# Binding a strand-rich face of a DUF3224 protein

A helix keeps most of its backbone hydrogen bonds to itself, so it must grip a β-sheet mainly through side chains, covering greasy patches without leaving polar groups unpaired. That was the problem facing an 88-residue helical minibinder against the DUF3224 domain-containing protein of Arsenicicoccus sp. oral taxon 190. All structures and outcomes here were computed, with predicted complexes judged at their interface, and none was measured.

Target sequence: MTQIIGEFTVASVQPVDWAPEVTTALPTGHAHMVKEFTGAIEGRSITQFVFAFDAETTTGSYVAMESFEGRIGKRTGTVNFWHAATTIDGADRQDPQGTIVPRSGTGDLADLTGSVDIRIDADGTHHLVITPSPQR

Starting binder: MDEELKKVIKYALKDADEEDREEIEREIKKLAKKYPDFVPFLKRVMEEYSHRVFKSVAMVFIKNYADEDDEEAFNFAKEFFSFYLKID

Here is the predicted structure of the unmutated complex.
């Protein structure tokens, strides 16, 4: 198994006062977050978070684009990654997706590629799970 | 004063640096006075999740909303963390 795992907490969440001109049955939201990572992933990210979610039905989706600074495994630098998931009737993480944005890295992270997922423990701890692509 | 407020403050002060303790207590009291939902919400986090998760949530409110007079932003953050942590 080649997974690199870090836990993270949210240090801030700030709503962005912006809405698209198109109105749907479920308005979208937009927030910027700061996340702090510990473990085999150490550092912080700035997250651009967009979502549409209906609390009454516990149904909705999010997309997050993150700009990370710090260390992933033994590599230090910066990199972008994104992830997304859907909750349907309270069932979270339906059809999750996520990836390292290719060629977005600097420093030791310049060549990092692979998949990204979020795992949430029963005690509320959030983990970022990176599965690097095989090296050539 | 309020027993639940005292419990929440005591839990937030666990492992706090000595230099931060007065500020943490003061800001939690401010938020509790401004927002009736704050203490019940933190109590739910305290009871269901780890101290680290509780502390990170509490510090977001302390740093971003104790001195602000913006009920919509406070409610957004509370709803966000309710969703983020799956608090019923």
């Amino acid at each position: 198994m080649t997974q690199i795992i870090g836990e993270f907490t949210v240090a801030s969440v700030q709503p962005v006062d912006w809405a698209p001109e198109v109105t749907t049955a479920l308005p979208t939201g937009h927030a910027h977050m700061v996340k702090e990572f510990t473990g085999a992933i150490e550092g912080r990210s700035i997250t651009q978070f967009v979502f549409a979610f209906d609390a009454e039905t516990t149904t909705g989706s999010y997309v997050a684009m993150e700009s990370f600074e710090g260390r992933i495994g033994k590599r230090t630098g910066t990199v972008n990654f994104w992830h997304a998931a859907t909750t349907i009737d309270g069932a979270d993480r339906q059809d999750p997706q996520g990836t390292i944005v290719p060629r977005s890295g600097t420093g030791d992270l310049a060549d990092l590629t692979g998949s990204v997922d979020i795992r949430i423990d029963a005690d509320g701890t959030h983990h970022l799970v990176i599965t690097p692509s095989p090296q050539r | 004063m309020d027993e639940e407020l005292k419990k929440v403050i005591k839990y937030a002060l666990k492992d706090a640096d000595e230099e931060d303790r007065e500020e943490i207590e003061r800001e939690i009291k401010k938020l509790a006075k401004k927002y009736p939902d704050f203490v019940p919400f933190l109590k739910r986090v305290m009871e269901e999740y780890s101290h680290r998760v509780f502390k990170s949530v509490a510090m977001v409110f302390i740093k971003n909303y104790a001195d602000e007079d913006d009920e919509e932003a406070f409610n957004f953050a509370k709803e966000f963390f309710s969703f983020y942590l799956k608090i019923d």

Each variant was made from the best design so far and compared with it. Substitutions are always in the binder, and the residues they contact belong to the target.

## Helices 4 and 5 against the strands

The first variant was R52→Y + N64→T + Y84→T. Binder R52 had a salt bridge to target E7 and a hydrogen bond to T38, N64 bonded to Q14, and Y84 lay against F8, V10 and H126, with a backbone hydrogen bond to H126. The combination ranked lower. The pose shifted, Y52 kept only packing on T9, and both threonines merely grazed the target. Losing polar and aromatic contacts together probably hurt, though no substitution could be singled out.

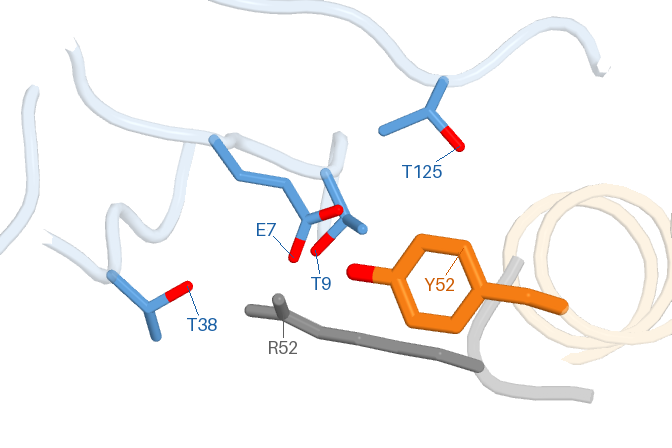
R52→Y near target E7, T9 and T38, with the old side chain gray, the new one orange and target residues blue. These views use one predicted model apiece and draw its polar contacts as dashes; only those that persist from model to model count as bonds in the text.

F76→Y + F83→L altered two helix 5 rings, the first resting on target P15, A31 and F51, the second on F53. The ranking was essentially unchanged. Y76 added a hydrogen bond to the H30 backbone, and L83 lay against F49, F51 and F53, suggesting that an aliphatic side chain could also suit this aromatic patch.

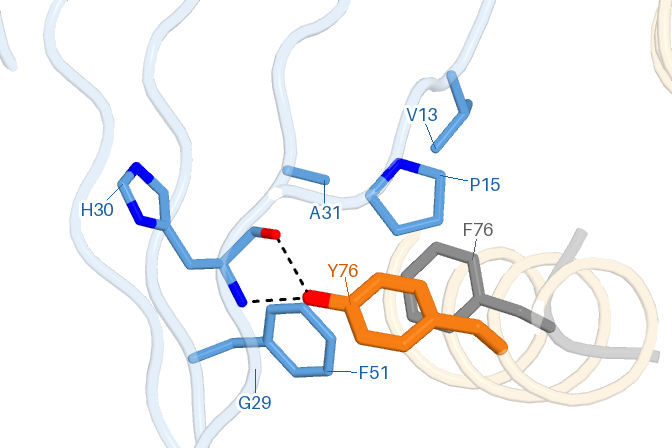
F76→Y with target P15, H30, A31 and F51.

In V53→A + V60→M + L85→R, binder V53 had packed on target G124 and V60 on V10, A11 and S12, while L85 only brushed G124 and H126. This was computed to be unfavorable. R85 bonded to the A122 backbone, but A53 lost G124 and M60 lost V10. The lost packing may have outweighed the new bond.

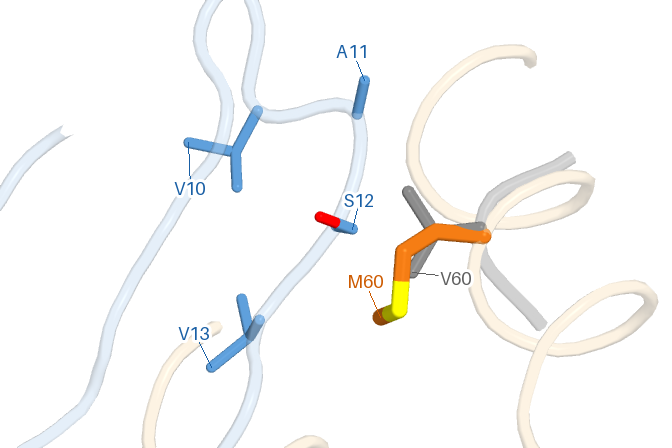
V60→M beside target V10, A11, S12 and V13.

## The end of helix 5 and its loop

L85→E put a charge in place of that leucine at the fringe of target G124 and H126. It ranked about level. E85 just reached I120, and the pose moved, giving up some polar contacts while gaining packing elsewhere.

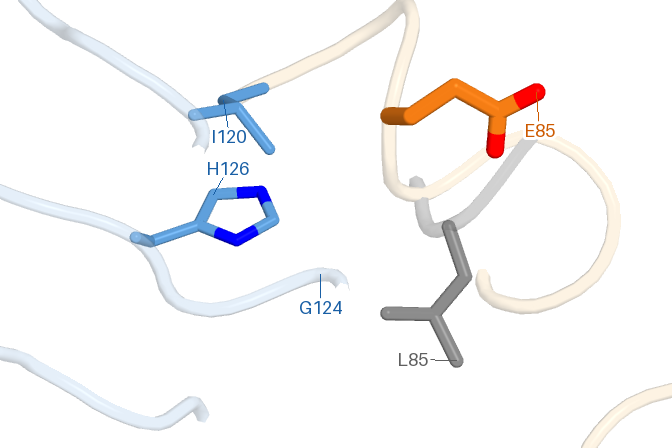
L85→E near target I120, G124 and H126.

L85→Y offered a ring at the same lightly engaged position. Again the ranking held steady. Y85 packed on target H126 while binder Y84 lost its backbone bond to that residue, possibly an even trade.

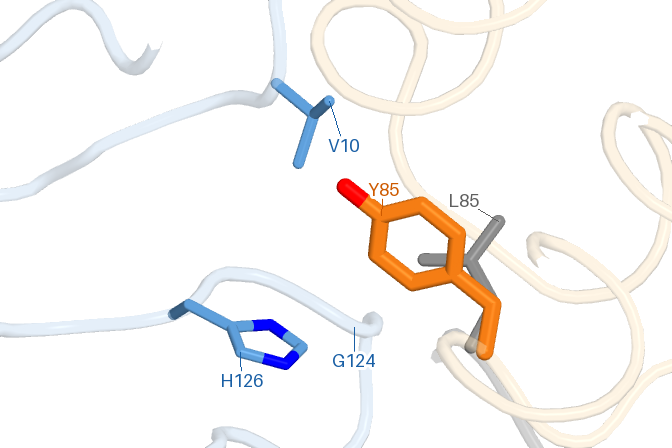
L85→Y with target V10, G124 and H126.

L85→I exchanged the leucine for its β-branched isomer. This variant ranked lower. I85 hardly met the target, and the shifted pose lost bonds to target T38, Q14 and D92. The glutamate variant had lost those too, so the contacts did not explain the difference.

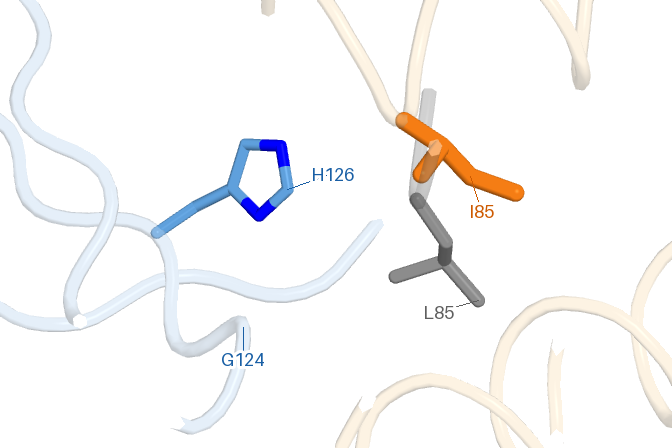
L85→I beside target G124 and H126.

K86→H replaced a loop lysine that formed a salt bridge with target D92. The result ranked far lower, and the complex could not be placed reliably. Histidine is shorter and mostly uncharged, but other variants had shed this salt bridge without penalty, leaving the cause unclear.

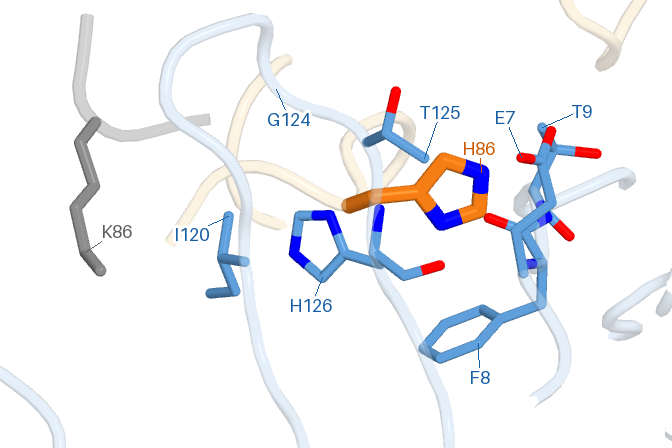
K86→H, with the variant laid onto the earlier design's pose, near target F8, I120 and H126.

## Around target P15 and the aromatic patch

Y65→W + F76→Q changed a tyrosine bonded to the backbone of target V13 and the phenylalanine covering P15, A31 and F51. The pair ranked higher and was carried forward. W65 packed on P15, which Q76 only skimmed. Tryptophan stacks well on proline and may have taken over from the phenylalanine, but the substitutions were not tested separately.

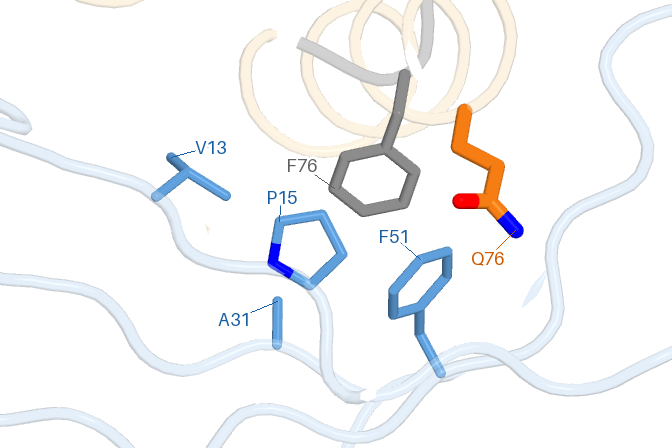
F76→Q with target V13, P15, A31 and F51.

Next came Y84→H + I87→V. Binder Y84 now touched target F8, V10, M33 and H126, and I87 touched Y62, A85, T86 and T87. The change was computed to be unfavorable. H84 retained only V10, losing the backbone bond to H126, and V87 no longer reached A85 or T86. Either retreat could have been responsible.

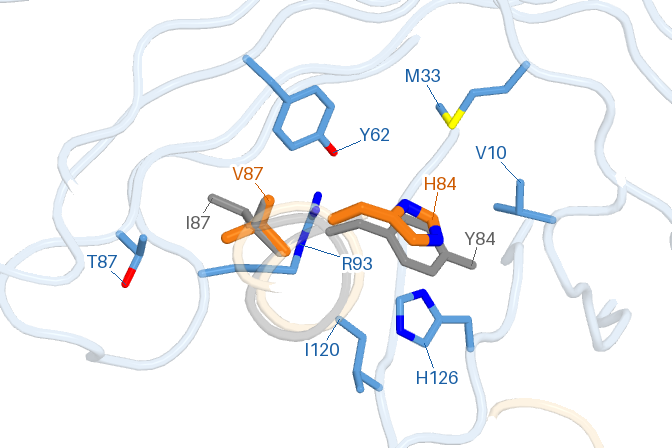
Y84→H + I87→V among target V10, M33, Y62, T87 and H126.

F83→N replaced a ring that now sat among target F49, F51, F53, G60, S61, Y62 and T87. It ranked far lower, with no dependable pose. A small polar amide would probably cover these aromatic residues poorly and be costly to bury.

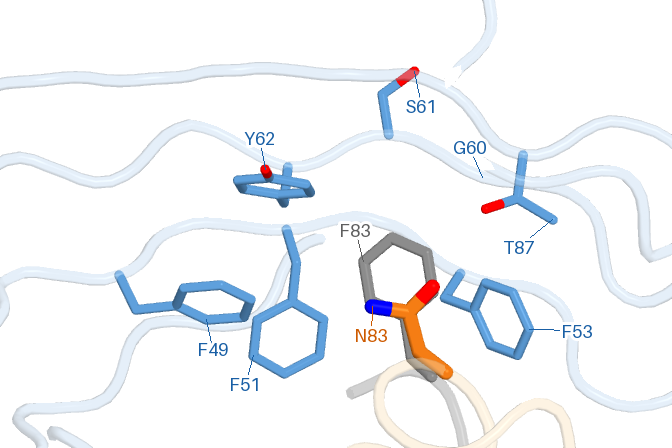
F83→N with target F49, F51, F53 and Y62.

F80→V shrank the binder side chain lying on target V13, M33, F49 and F51. It was computed to be favorable and became the best design so far. Valine kept all those partners, and binder S56 regained packing on target T9. Perhaps the smaller hydrophobe let the helices settle more comfortably.

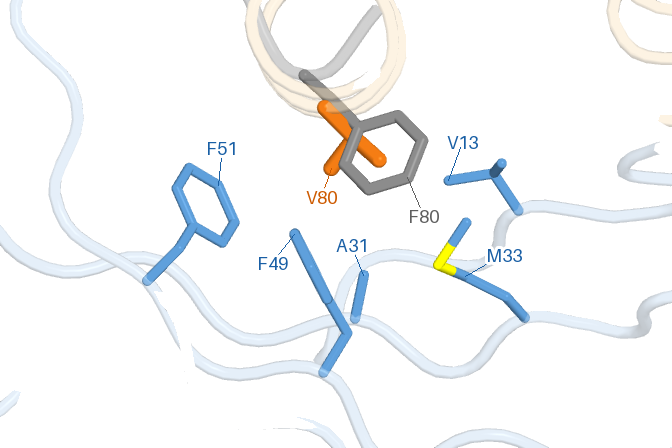
F80→V against target V13, M33, F49 and F51.

F83→W enlarged the ring that packed on target F51, F53, G60, S61 and Y62. The variant ranked lower. W83 kept F53 but otherwise turned to T58 and T87, suggesting that the indole was too bulky for the space phenylalanine had filled.

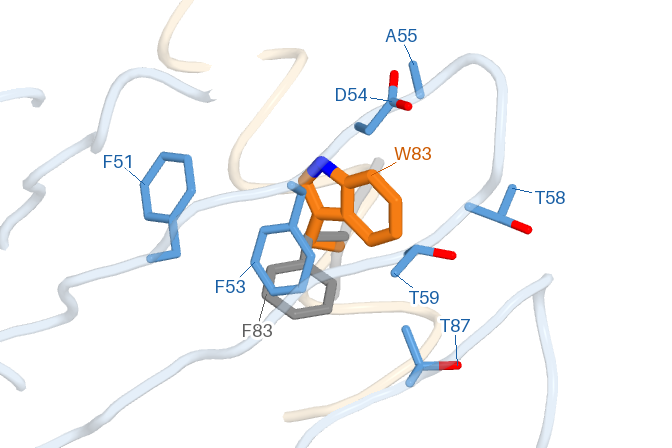
F83→W near target F51, F53, T58 and T87.

## Along the strand backbone

In E48→K + S56→N + N64→D, binder E48 had been just within reach of target A122, S56 packed on T9 and bonded to the V10 backbone, and N64 now sat loosely beside A11 through Q14. This set ranked higher and was kept. K48 and N56 repeated their predecessors' contacts, whereas D64 hydrogen-bonded to S12 and the V13 backbone, and binder K63 gained a bond to the A11 backbone. Pairing the strand's exposed polar groups plausibly helped, although D64 was never tested alone.

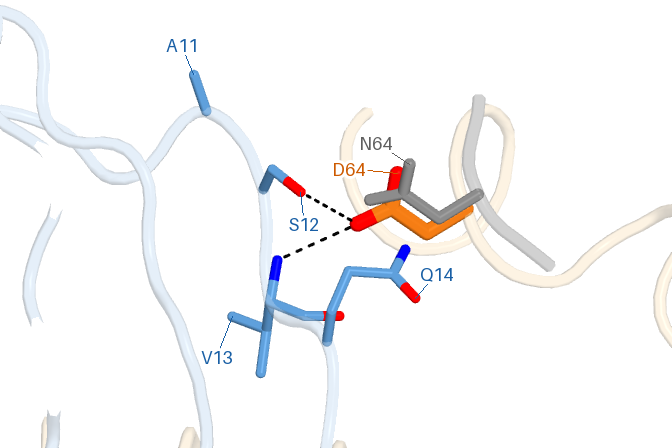
N64→D alongside target A11, S12, V13 and Q14.

Y84→L removed the ring that lay on target F8, V10 and H126. The ranking barely moved. L84 lost that packing but preserved the backbone bond to H126, so the ring appeared dispensable in this design.

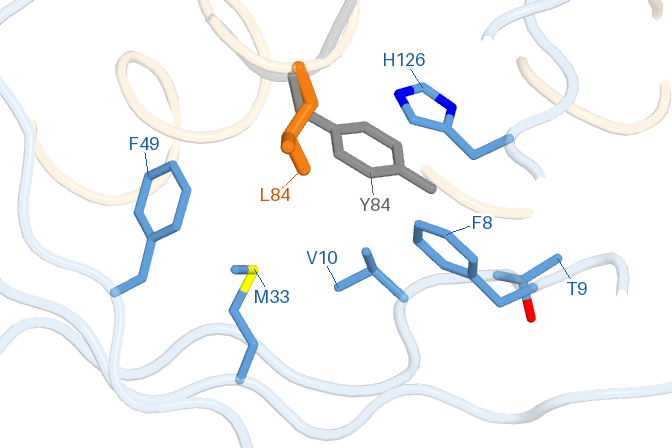
Y84→L with target F8, V10 and H126.

R52→K + Y84→I altered the same tyrosine along with the arginine paired with target E7. It ranked neither higher nor lower. K52 maintained the salt bridge and I84 the backbone bond to H126, which may be why both were tolerated.

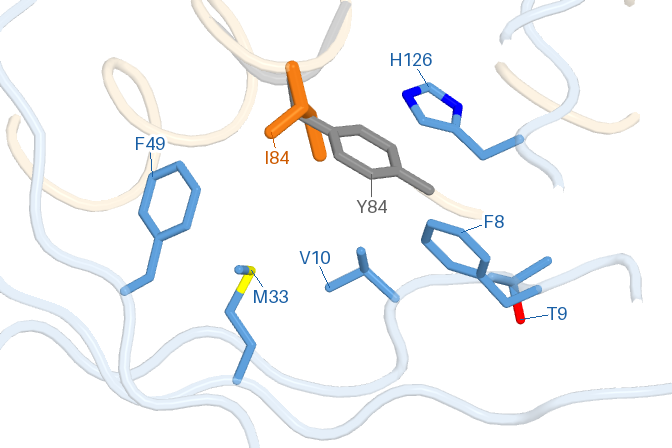
Y84→I with target F8, V10 and H126.

## The aromatic patch and its margins

F83→R introduced a charge where phenylalanine contacted target F49, F51, F53, G60, S61 and Y62. This was computed to be strongly unfavorable, and no trustworthy pose emerged. As with asparagine, burying a polar group among these rings was the likely difficulty.

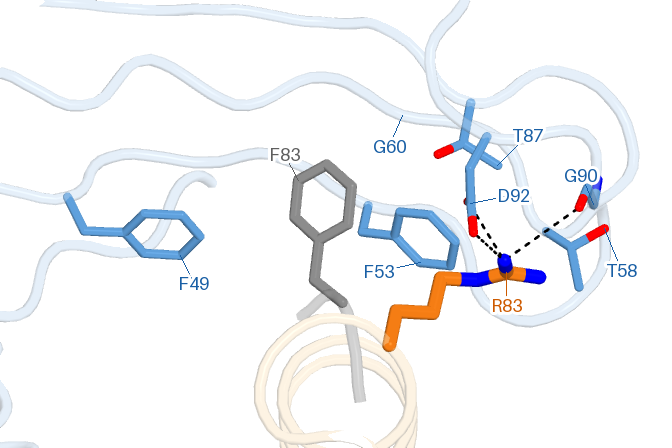
F83→R near target F49, F53, T58 and D92.

K10→E + D88→I changed a helix 1 lysine with no consistent target contact and the terminal aspartate, which grazed target A55, E56 and T58. The pair ranked lower. E10 stayed unengaged, while I88 packed on F49 and Y62, and binder V80 and S82 lost target M33 and F53, respectively. The new packing may have disturbed helix 5, though an effect of the charge reversal could not be excluded.

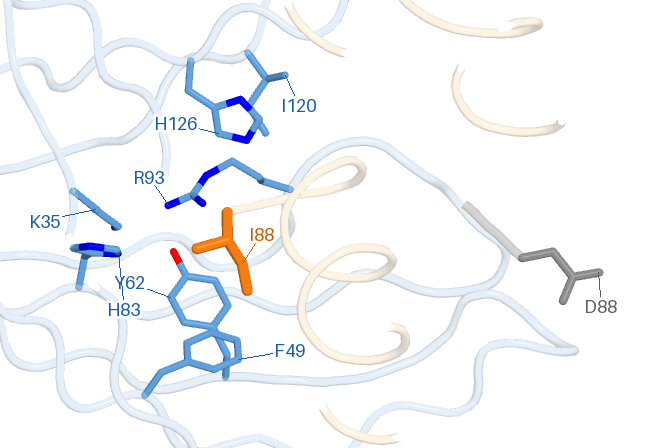
D88→I, with the old binder laid onto the new pose, near target F49, Y62 and R93.

W65→Q + S82→G trimmed binder side chains that packed on target P15 and F53, respectively. The variant ranked about the same. Both replacements made only glancing contact, suggesting that neither original side chain was essential by this stage.

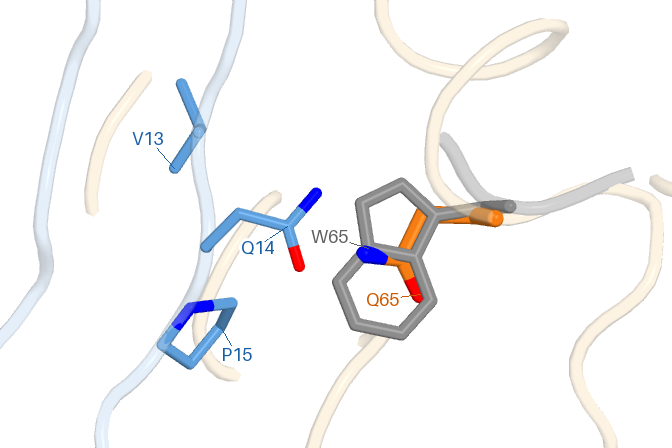
W65→Q beside target V13, Q14 and P15.

## What this target wants from a binder

The best design overall carried E48→K + S56→N + N64→D + Y65→W + F76→Q + F80→V. It ranked far above the start, with a confidently predicted interface.

Final binder: MDEELKKVIKYALKDADEEDREEIEREIKKLAKKYPDFVPFLKRVMEKYSHRVFKNVAMVFIKDWADEDDEEAFNQAKEVFSFYLKID

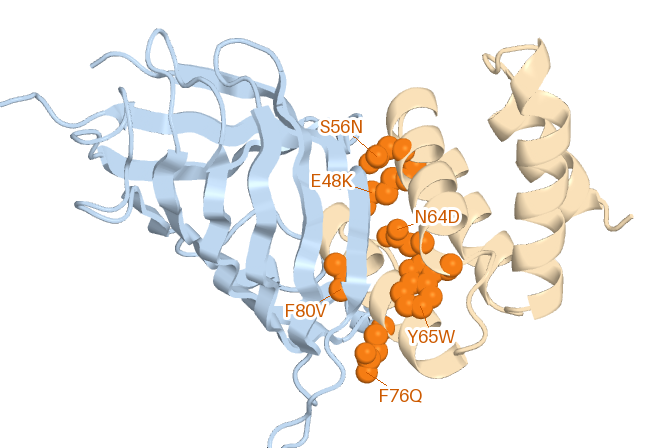
The final complex, with the target pale blue, the binder pale orange and side chains that differ from the start as orange spheres.

The predictions favored a hydrophobic center of well-matched size. Binder position 83 was best served by phenylalanine against target F49, F51, F53 and Y62, with leucine tolerated in an early paired substitution. At binder position 80, valine outranked phenylalanine against target V13, M33, F49 and F51. Binder F81, never varied, covered target V10 and V13.

Around that center, the favored design offered polar partners: binder N56, K63 and D64 bonded to the target backbone from V10 to V13, and arginine or lysine at binder position 52 paired with target E7. Binder position 84 accepted tyrosine, leucine or isoleucine, each able to keep the backbone bond to target H126.

The predictions argued against polar, charged or oversized side chains at binder position 83, histidine at 86 and isoleucine at 85. They favored fit over bulk, since an added contact often came at the expense of others.